The starting design is a 63-residue minibinder of three helices, and the modelling finds no convincing way to seat it on its target, a restriction endonuclease type IV Mrr domain-containing protein.

The target sequence: MMFSKKLDSFFKRHYPQKKEPIINEIDQMNEAEFKELLYHLFKQKGYYVKYISNSNDRGADLFLSRGNDKVVVQAIHNYDNIEISVVNEIASVADYYKANDKWIITNRHFTEAATLQANKKRVRLINQDELLLLLKAYNTAKIKIKDKVMEVNKGQN

The starting binder: MTEAEKRELRRRLMEAAREHFEKRGVSKERWESFAQGYYEVALEEEDMTVEEIVAHMKRKFSQ

In silico complex, binder last:
């Protein structure tokens, strides 16, 4: 079986992010489970995290606070790429909560139009690839997150 | 490589990519683009047969 430096280089540079088993588990979650995963992820990263009320459909799910950082996060669990309208919605929510940062996090990807609008509106986009990196950095290989996160959940808030 | 061999190579690379990436949740747009690029680079490898190129992709997928 032959080796090819050109094909090896192409494979390494262009392989769409290898999908870890945890990404498959995330895809099978419902929206509430996805929000709960993110809740624990950011608590583990040192944020104070609160759920935003769903009584109004205002396009944000979590409020994060750490020092002077105040962030509104929209968590979108979807089957398709995320479009421009989602980016427009979170911009107004940040003003309401007096947040200085706005994030959209998804298990998918963003369209080019959404990406361009996010640059204009200063919205941070976290797609499937970056989500995987966040989960790997905290050694969270399973949906329930390790005993350490469960311990933090019990002892805080 | 003949035109018939090129068509067969492209078909087989697309099918191998489909089998590998669909169960891993990679969108059709992304794995088709990858497989097409792989095909284009493979055409530059004058010393590899269709079988050798397809085997190379499948081996990389198993690593």
């Amino acid at each position: 079986m032959m080796f090819s430096k050109k094909l090896d280089s192409f494979f390494k540079r262009h392989y769409p992010q290898k999908k870890e088993p945890i990404i498959n588990e995330i895809d099978q979650m419902n929206e509430a489970e996805f929000k709960e995963l993110l809740y624990h992820l950011f608590k583990q990263k040192g944020y104070y995290v609160k759920y935003i009320s769903n009584s109004n459909d205002r396009g944000a799910d979590l409020f994060l606070s750490r020092g002077n950082d105040k962030v509104v996060v929209q968590a979108i669990h979807n089957y398709d790429n995320i479009e421009i309208s989602v980016v427009n919605e979170i911009a107004s929510v940040a003003d309401y909560y007096k947040a200085n940062d706005k994030w959209i996090i998804t298990n998918r990807h963003f369209t080019e139009a959404a990406t361009l609008q996010a640059n204009k509106k200063r919205v941070r986009l976290i797609n499937q690839d970056e989500l995987l990196l966040l989960l790997k950095a905290y050694n969270t290989a399973k949906i329930k997150i390790k005993d350490k996160v469960m311990e933090v959940n019990k002892g805080q808030n | 490589m003949t035109e018939a061999e090129k068509r067969e190579l492209r078909r087989r690379l697309m099918e191998a990519a489909r089998e590998h990436f669909e169960k891993r949740g990679v969108s059709k747009e992304r794995w088709e683009s990858f497989a097409q690029g792989y095909y284009e680079v493979a055409l530059e490898e004058e010393d590899m047969t269709v079988e050798e190129i397809v085997a190379h992709m499948k081996r990389k997928f198993s690593q």

All structures here, and the effect of every sequence change, are computed rather than measured. Each variant is built on the current lead, the best binder up to that point, and compared with it.

The Met57Phe mutant is predicted to bind about as well as the starting design. The mutation puts an aromatic ring in place of a flexible side chain on helix 3, but neither binder settles on the target, so there are no contacts to compare. The starting design remains the lead.

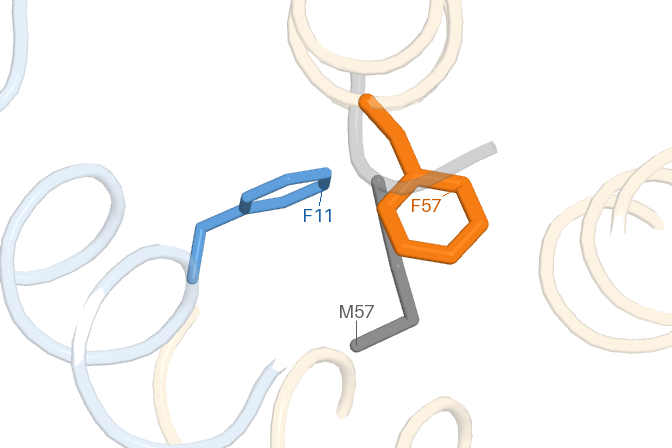
Met57Phe near target Phe11, with the old side chain in gray, the new one in orange and the target in blue. The close-ups each come from a single predicted structure, whose polar contacts are dashed; the text follows the consensus of the predictions, so the two can differ.

Pairing Met57Phe with Lys60Gly, also on helix 3, leaves the predicted affinity essentially unaltered. This time contacts can be read: Phe57 rests against target Phe11, and Gly60 grazes the same ring. They bring no clear advantage, and neither mutation is kept.

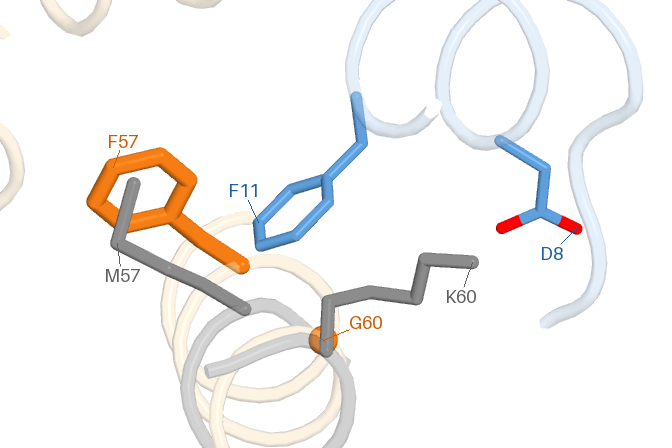
Met57Phe and Lys60Gly beside target Asp8 and Phe11.

Arg30Tyr, on helix 2, is predicted to be favorable for binding. The previously unsettled binder now takes a definite position, with Tyr30 hydrogen bonding to the backbone of target His14 and lying against target Glu130, Leu133 and Leu134. A ring tipped with a hydroxyl probably suits this partly greasy patch better than a long, charged arginine does. This variant becomes the current lead.

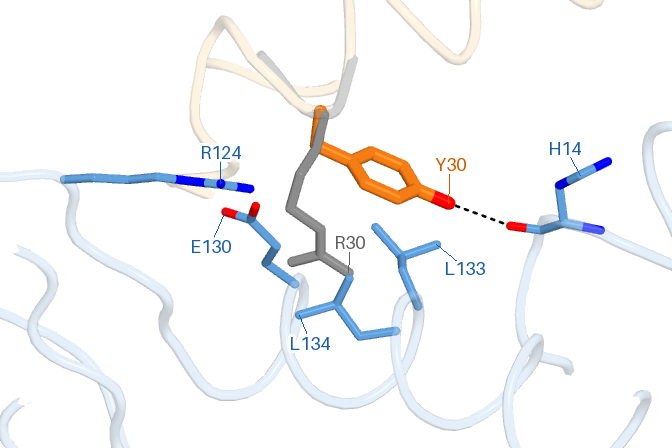
Arg30Tyr among target His14, Arg124, Glu130, Leu133 and Leu134, with the old binder superposed on the new pose.

The Lys28Arg and Lys60Gly double mutant is expected to bind more avidly than the current lead. Position 28, on helix 2, makes no lasting contact as either residue. Lys60 has a salt bridge to target Asp8 and leans on target Phe11, whereas glycine only brushes target Phe11 and Tyr15. Giving up contacts does not explain a gain, and the two mutations cannot be separated here. Both are carried forward.

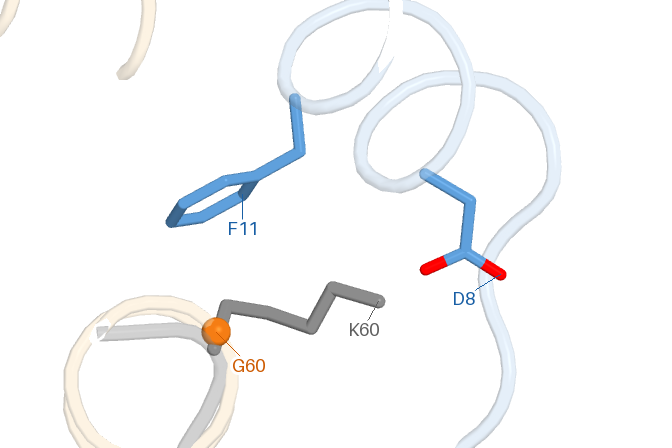
Lys60Gly next to target Asp8 and Phe11.

Together, Gly37Phe and Glu45Gln sharply decrease the predicted affinity, and the binder can no longer be placed reliably. In the lead, Gly37 on helix 2 just reaches target Phe10, and Glu45 in the following loop hydrogen bonds to target Ser4. There may be no room for a ring at 37, or the amide may be a poorer partner for the serine. Both mutations are dropped.

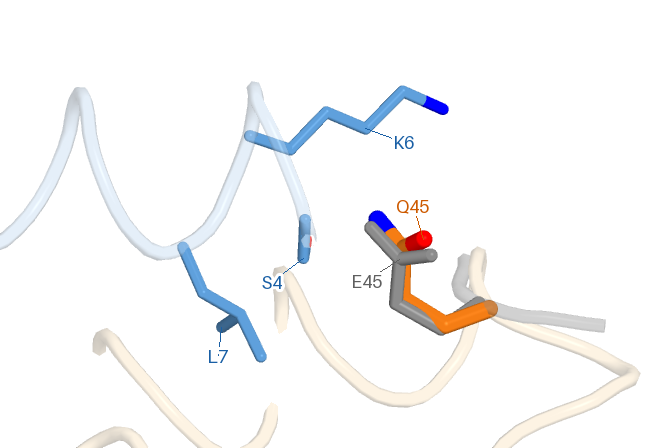
Glu45Gln near target Ser4, Lys6 and Leu7, with the variant superposed on the earlier design's pose.

Phe34Val is strongly unfavorable for modelled binding. From the middle of helix 2, Phe34 nests among four target rings: Phe10, Phe11, His14 and Tyr15. Valine reaches only His14, presumably leaving much of that aromatic cluster uncovered. A new contact between binder Glu45 and target Leu7 does not compensate, and the lead keeps its phenylalanine.

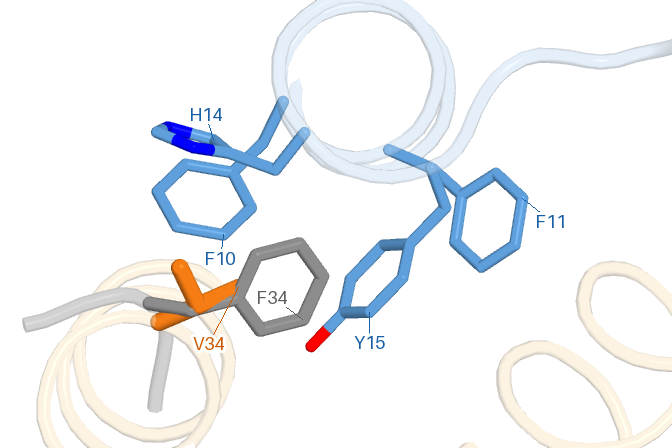
Phe34Val with target Phe10, Phe11, His14 and Tyr15.

The mutant combining Val26Lys with Phe34Val is predicted to bind far less avidly than the current lead. Val26, in the loop between helices 1 and 2, normally sits against target Asp129, Glu130 and Leu133. With it replaced and the ring at 34 gone, no dependable binding mode remains. Phe34Val is already very costly alone, so the lysine's share is unknown. The lead stands.

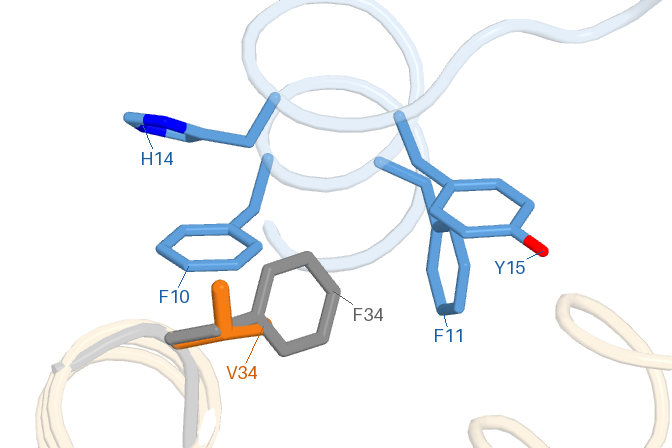
Phe34Val against target Phe10, Phe11, His14 and Tyr15, with the variant overlaid on the earlier design's pose.

In that same loop, Ser27Ala greatly decreases the computed affinity. Ser27 hydrogen bonds to target Arg124 and Glu130 and also rests on the arginine, while alanine retains only the backbone hydrogen bond to Glu130. Nearby, binder Glu29 loses its packing against target Arg124, and binder Tyr30 comes away from target Leu133. One small hydroxyl thus seems to hold this whole stretch in register, and the serine stays.

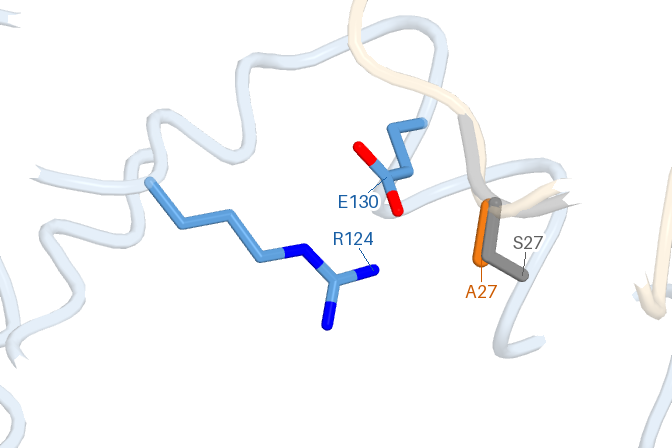
Ser27Ala beside target Arg124 and Glu130, with the old binder superposed on the new pose.

Tyr30Arg with Met57Phe is predicted to be highly unfavorable. The binder loses its defined position, and with it Tyr30's hold on target His14, Glu130, Leu133 and Leu134 and Met57's contact with target Phe11. The returning arginine is the likelier cause, since Met57Phe alone is neutral in the starting design, although that is a different background. Neither is kept.

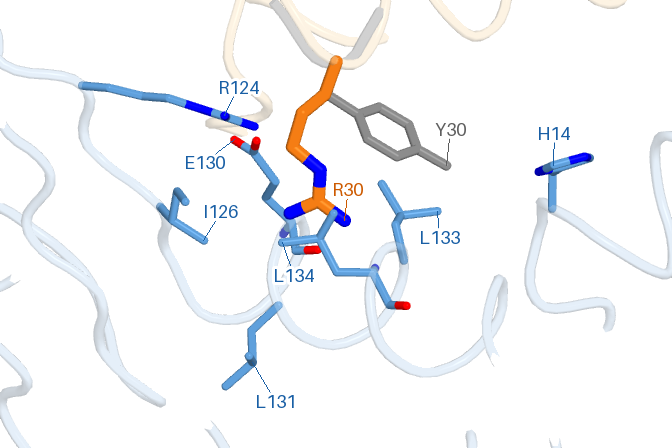
Tyr30Arg near target His14, Arg124, Glu130, Leu133 and Leu134, with the variant overlaid on the earlier design's pose.

The Ser27Glu and His56Asn mutant is expected to bind much less avidly than the current lead. The binder shifts on the target, and Glu27 forms a salt bridge with target Lys45 in place of the serine's bonds to Arg124 and Glu130. Binder Arg24, Val26 and Glu29 lose contacts with target Asn127, Glu130 and Arg124, respectively, though Val41 gains target Phe10. On helix 3, Asn56 preserves the histidine's hydrogen bond to target Asp8 but not its packing against Leu7 and Asp8. Repulsion between Glu27 and target Glu130 may dislodge the loop, but either mutation could contribute, and both are discarded.

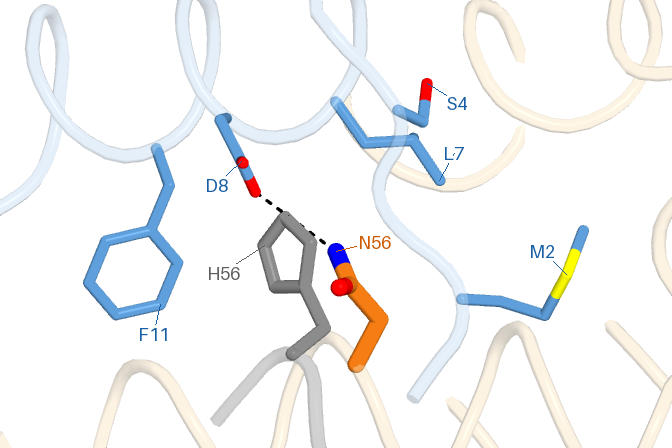
His56Asn with target Met2, Ser4, Leu7, Asp8 and Phe11.

The Val26Tyr change steeply lowers the predicted affinity. Where valine tucks against target Asp129, Glu130 and Leu133, tyrosine leaves the binder without a settled orientation. The ring is plausibly too large for the space between loop and target, and the lead is unchanged.

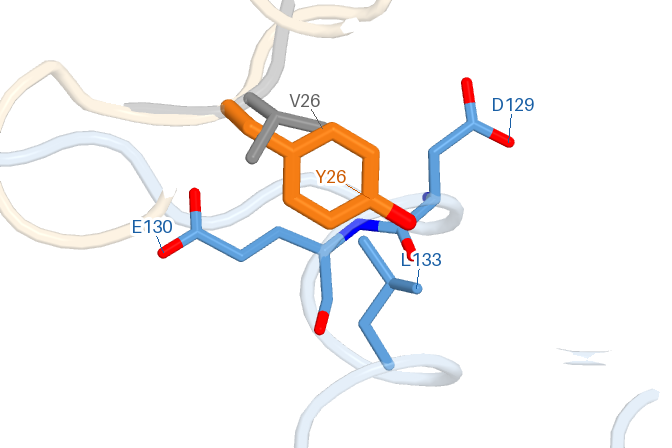
Val26Tyr by target Asp129, Glu130 and Leu133, with the variant superposed on the earlier design's pose.

Val26Ile is unfavorable for modelled binding, though less so than tyrosine. Isoleucine meets the same target residues as valine, Asp129, Glu130 and Leu133, so the contacts do not account for the loss. A site snug enough to penalize one extra carbon would fit both results. Valine is retained.

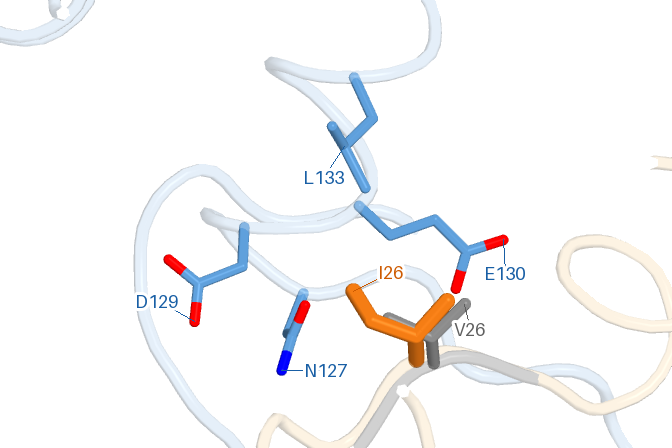
Val26Ile with target Asn127, Asp129, Glu130 and Leu133.

The Tyr30Ser and Phe61Leu mutant is predicted to bind far more avidly than the current lead. Ser30 gives up the tyrosine's contacts with target His14, Leu133 and Leu134, stays against Glu130, and hydrogen bonds to Arg124 and Glu130, the pair that binder Ser27 already holds. On helix 3, Leu61 packs against target Phe11 and Tyr15 as the phenylalanine does, and adds a backbone hydrogen bond to Tyr15.

The neighbors adjust as well. Target Leu133 now meets binder Phe34 instead of Val26, while binder Glu45 gains target Leu7 and binder His56 gains target Phe11. Two smaller side chains may let the helices settle closer, though neither mutation can take the credit alone. This variant becomes the current lead.

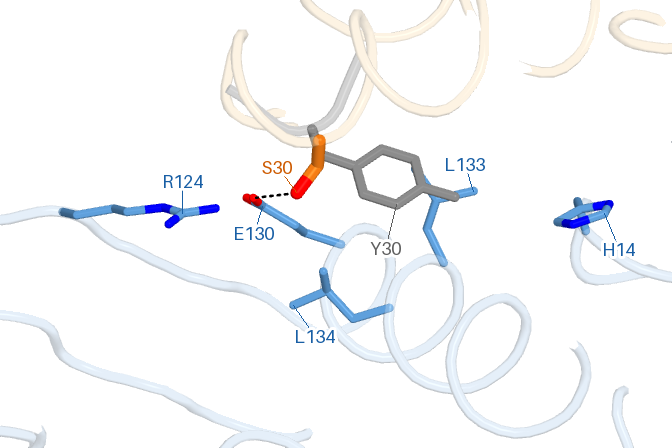
Tyr30Ser among target His14, Arg124, Glu130, Leu133 and Leu134.

Introducing Phe21Tyr and Tyr38Ala greatly reduces the computed affinity. On helix 1, Tyr21 keeps the contact with target Leu133 but loses Tyr15. On helix 2, Ala38 still meets target Phe10 and Phe11 but falls short of Leu7. Binder His56, Arg59 and Leu61 also lose packing against target Asp8, Met1 and Phe11, respectively. Thinner coverage of the hydrophobic face probably outweighs the new contacts of binder Glu45 with target Ser4 and binder Met57 with target Phe11. The pair is dropped.

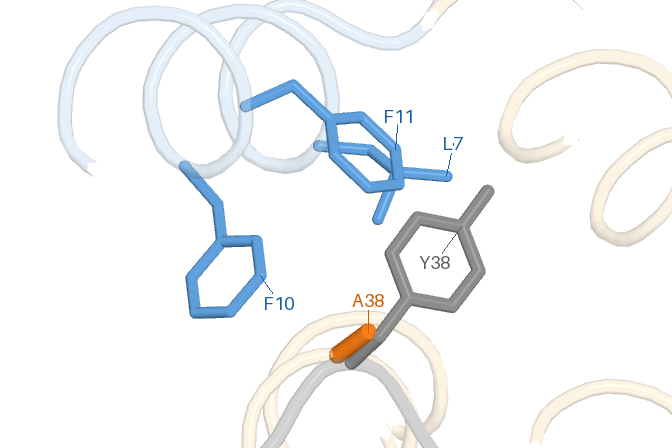
Tyr38Ala facing target Leu7, Phe10 and Phe11.

Val26Met with Phe34Leu is predicted to be very unfavorable for binding. In the lead, Val26 lies against target Asp129 and Glu130, and Phe34 touches the four target rings plus Leu133; the variant has no reliable placement at all. Both replacements are hydrophobic, which suggests that shape matters at one or both sites. The lead stays as it is.

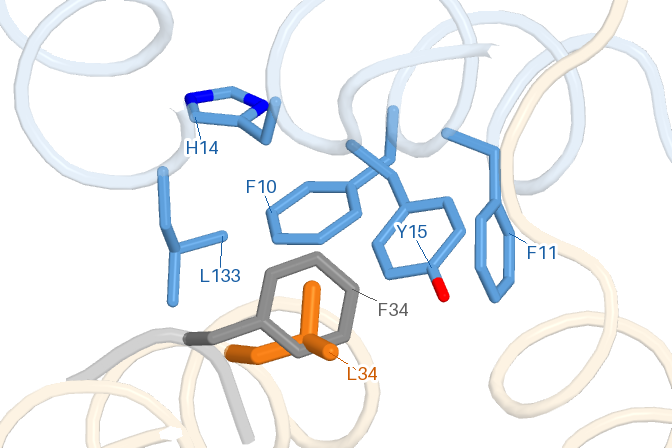
Phe34Leu amid target Phe10, Phe11, His14, Tyr15 and Leu133, with the variant overlaid on the earlier design's pose.

The Ser30Phe and Val41Phe mutant is expected to bind less avidly than the current lead. Phe30 covers target Glu130, Leu133 and Leu134 much as tyrosine does, but forfeits the serine's hydrogen bonds, and Leu133 passes from binder Phe34 back to Val26. Further along helix 2, Phe41 keeps target Lys6 and trades Leu7 for Phe10. The missing hydroxyl at 30 is a reasonable suspect, although the ring at 41 may share the blame. Neither is carried forward.

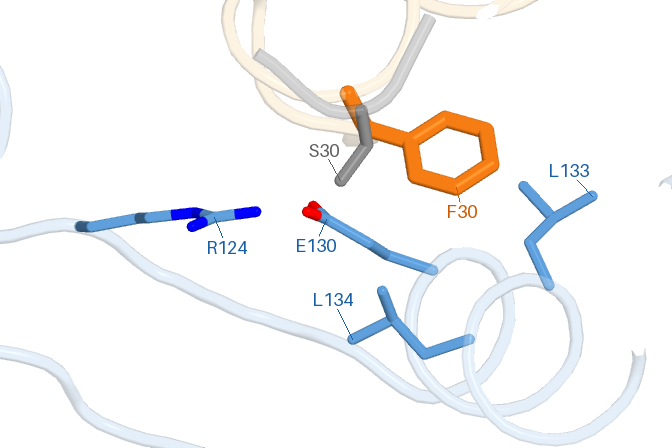
Ser30Phe with target Arg124, Glu130, Leu133 and Leu134.

Glu44Asp and Gly60Phe together decrease the predicted affinity. At the end of helix 2, Glu44 makes a salt bridge with target Lys6, which the shorter aspartate scarcely reaches. Phe60 presses on target Asp8 and Phe11, where glycine only skims Phe11 and Tyr15, but binder His56 loses its packing against Asp8. The lost salt bridge, crowding at 60, or both could be responsible, and the variant is set aside.

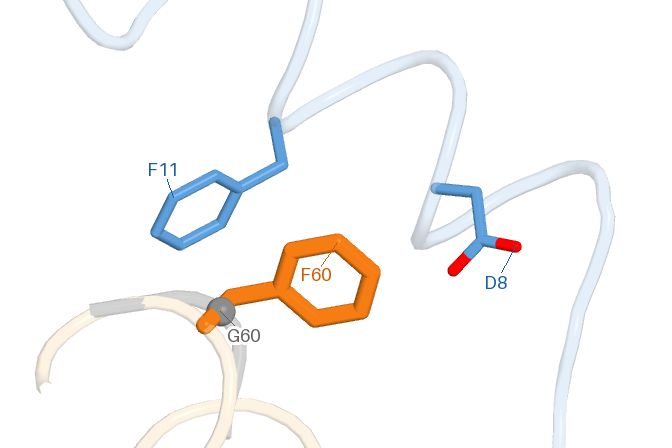
Gly60Phe beside target Asp8 and Phe11.

The best design overall is therefore the Tyr30Ser and Phe61Leu variant, which differs from the start by Lys28Arg, Arg30Ser, Lys60Gly and Phe61Leu. Its interface is modelled with confidence, and it is predicted to bind far better than the starting design.

The final binder: MTEAEKRELRRRLMEAAREHFEKRGVSRESWESFAQGYYEVALEEEDMTVEEIVAHMKRGLSQ

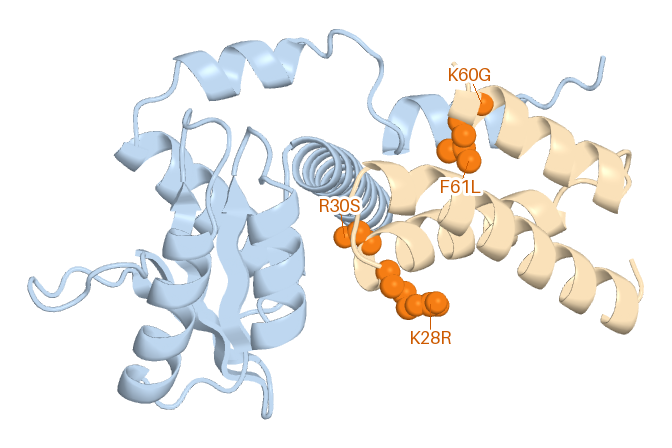
The whole final complex, with the target in pale blue, the binder in pale orange and the side chains that differ from the start as orange spheres.

Against this target, the predictions favor a binder that covers the largely hydrophobic face made by target Leu7, Phe10, Phe11, His14, Tyr15 and Leu133. The centerpiece is a phenylalanine at binder position 34, flanked by Phe21, Tyr38, Val41 and Leu61, although those four are tested only in paired mutations. The predictions also favor small hydroxyl side chains facing target Arg124 and Glu130, clearly at binder position 27 and probably at 30, with a compact valine at 26 alongside. Around the rim, binder Glu44, Glu45 and His56 supply polar partners for target Lys6, Ser4 and Asp8.

The predictions argue against shrinking the ring at 34, removing the hydroxyl at 27, enlarging 26 or placing arginine at 30. More tentatively, they disfavor bulk at 37, 41 and 60, and shorter side chains at 38 and 44. The favored pattern is large rings over the target's aromatic cluster and small, hydrogen-bonding residues at its charged pair.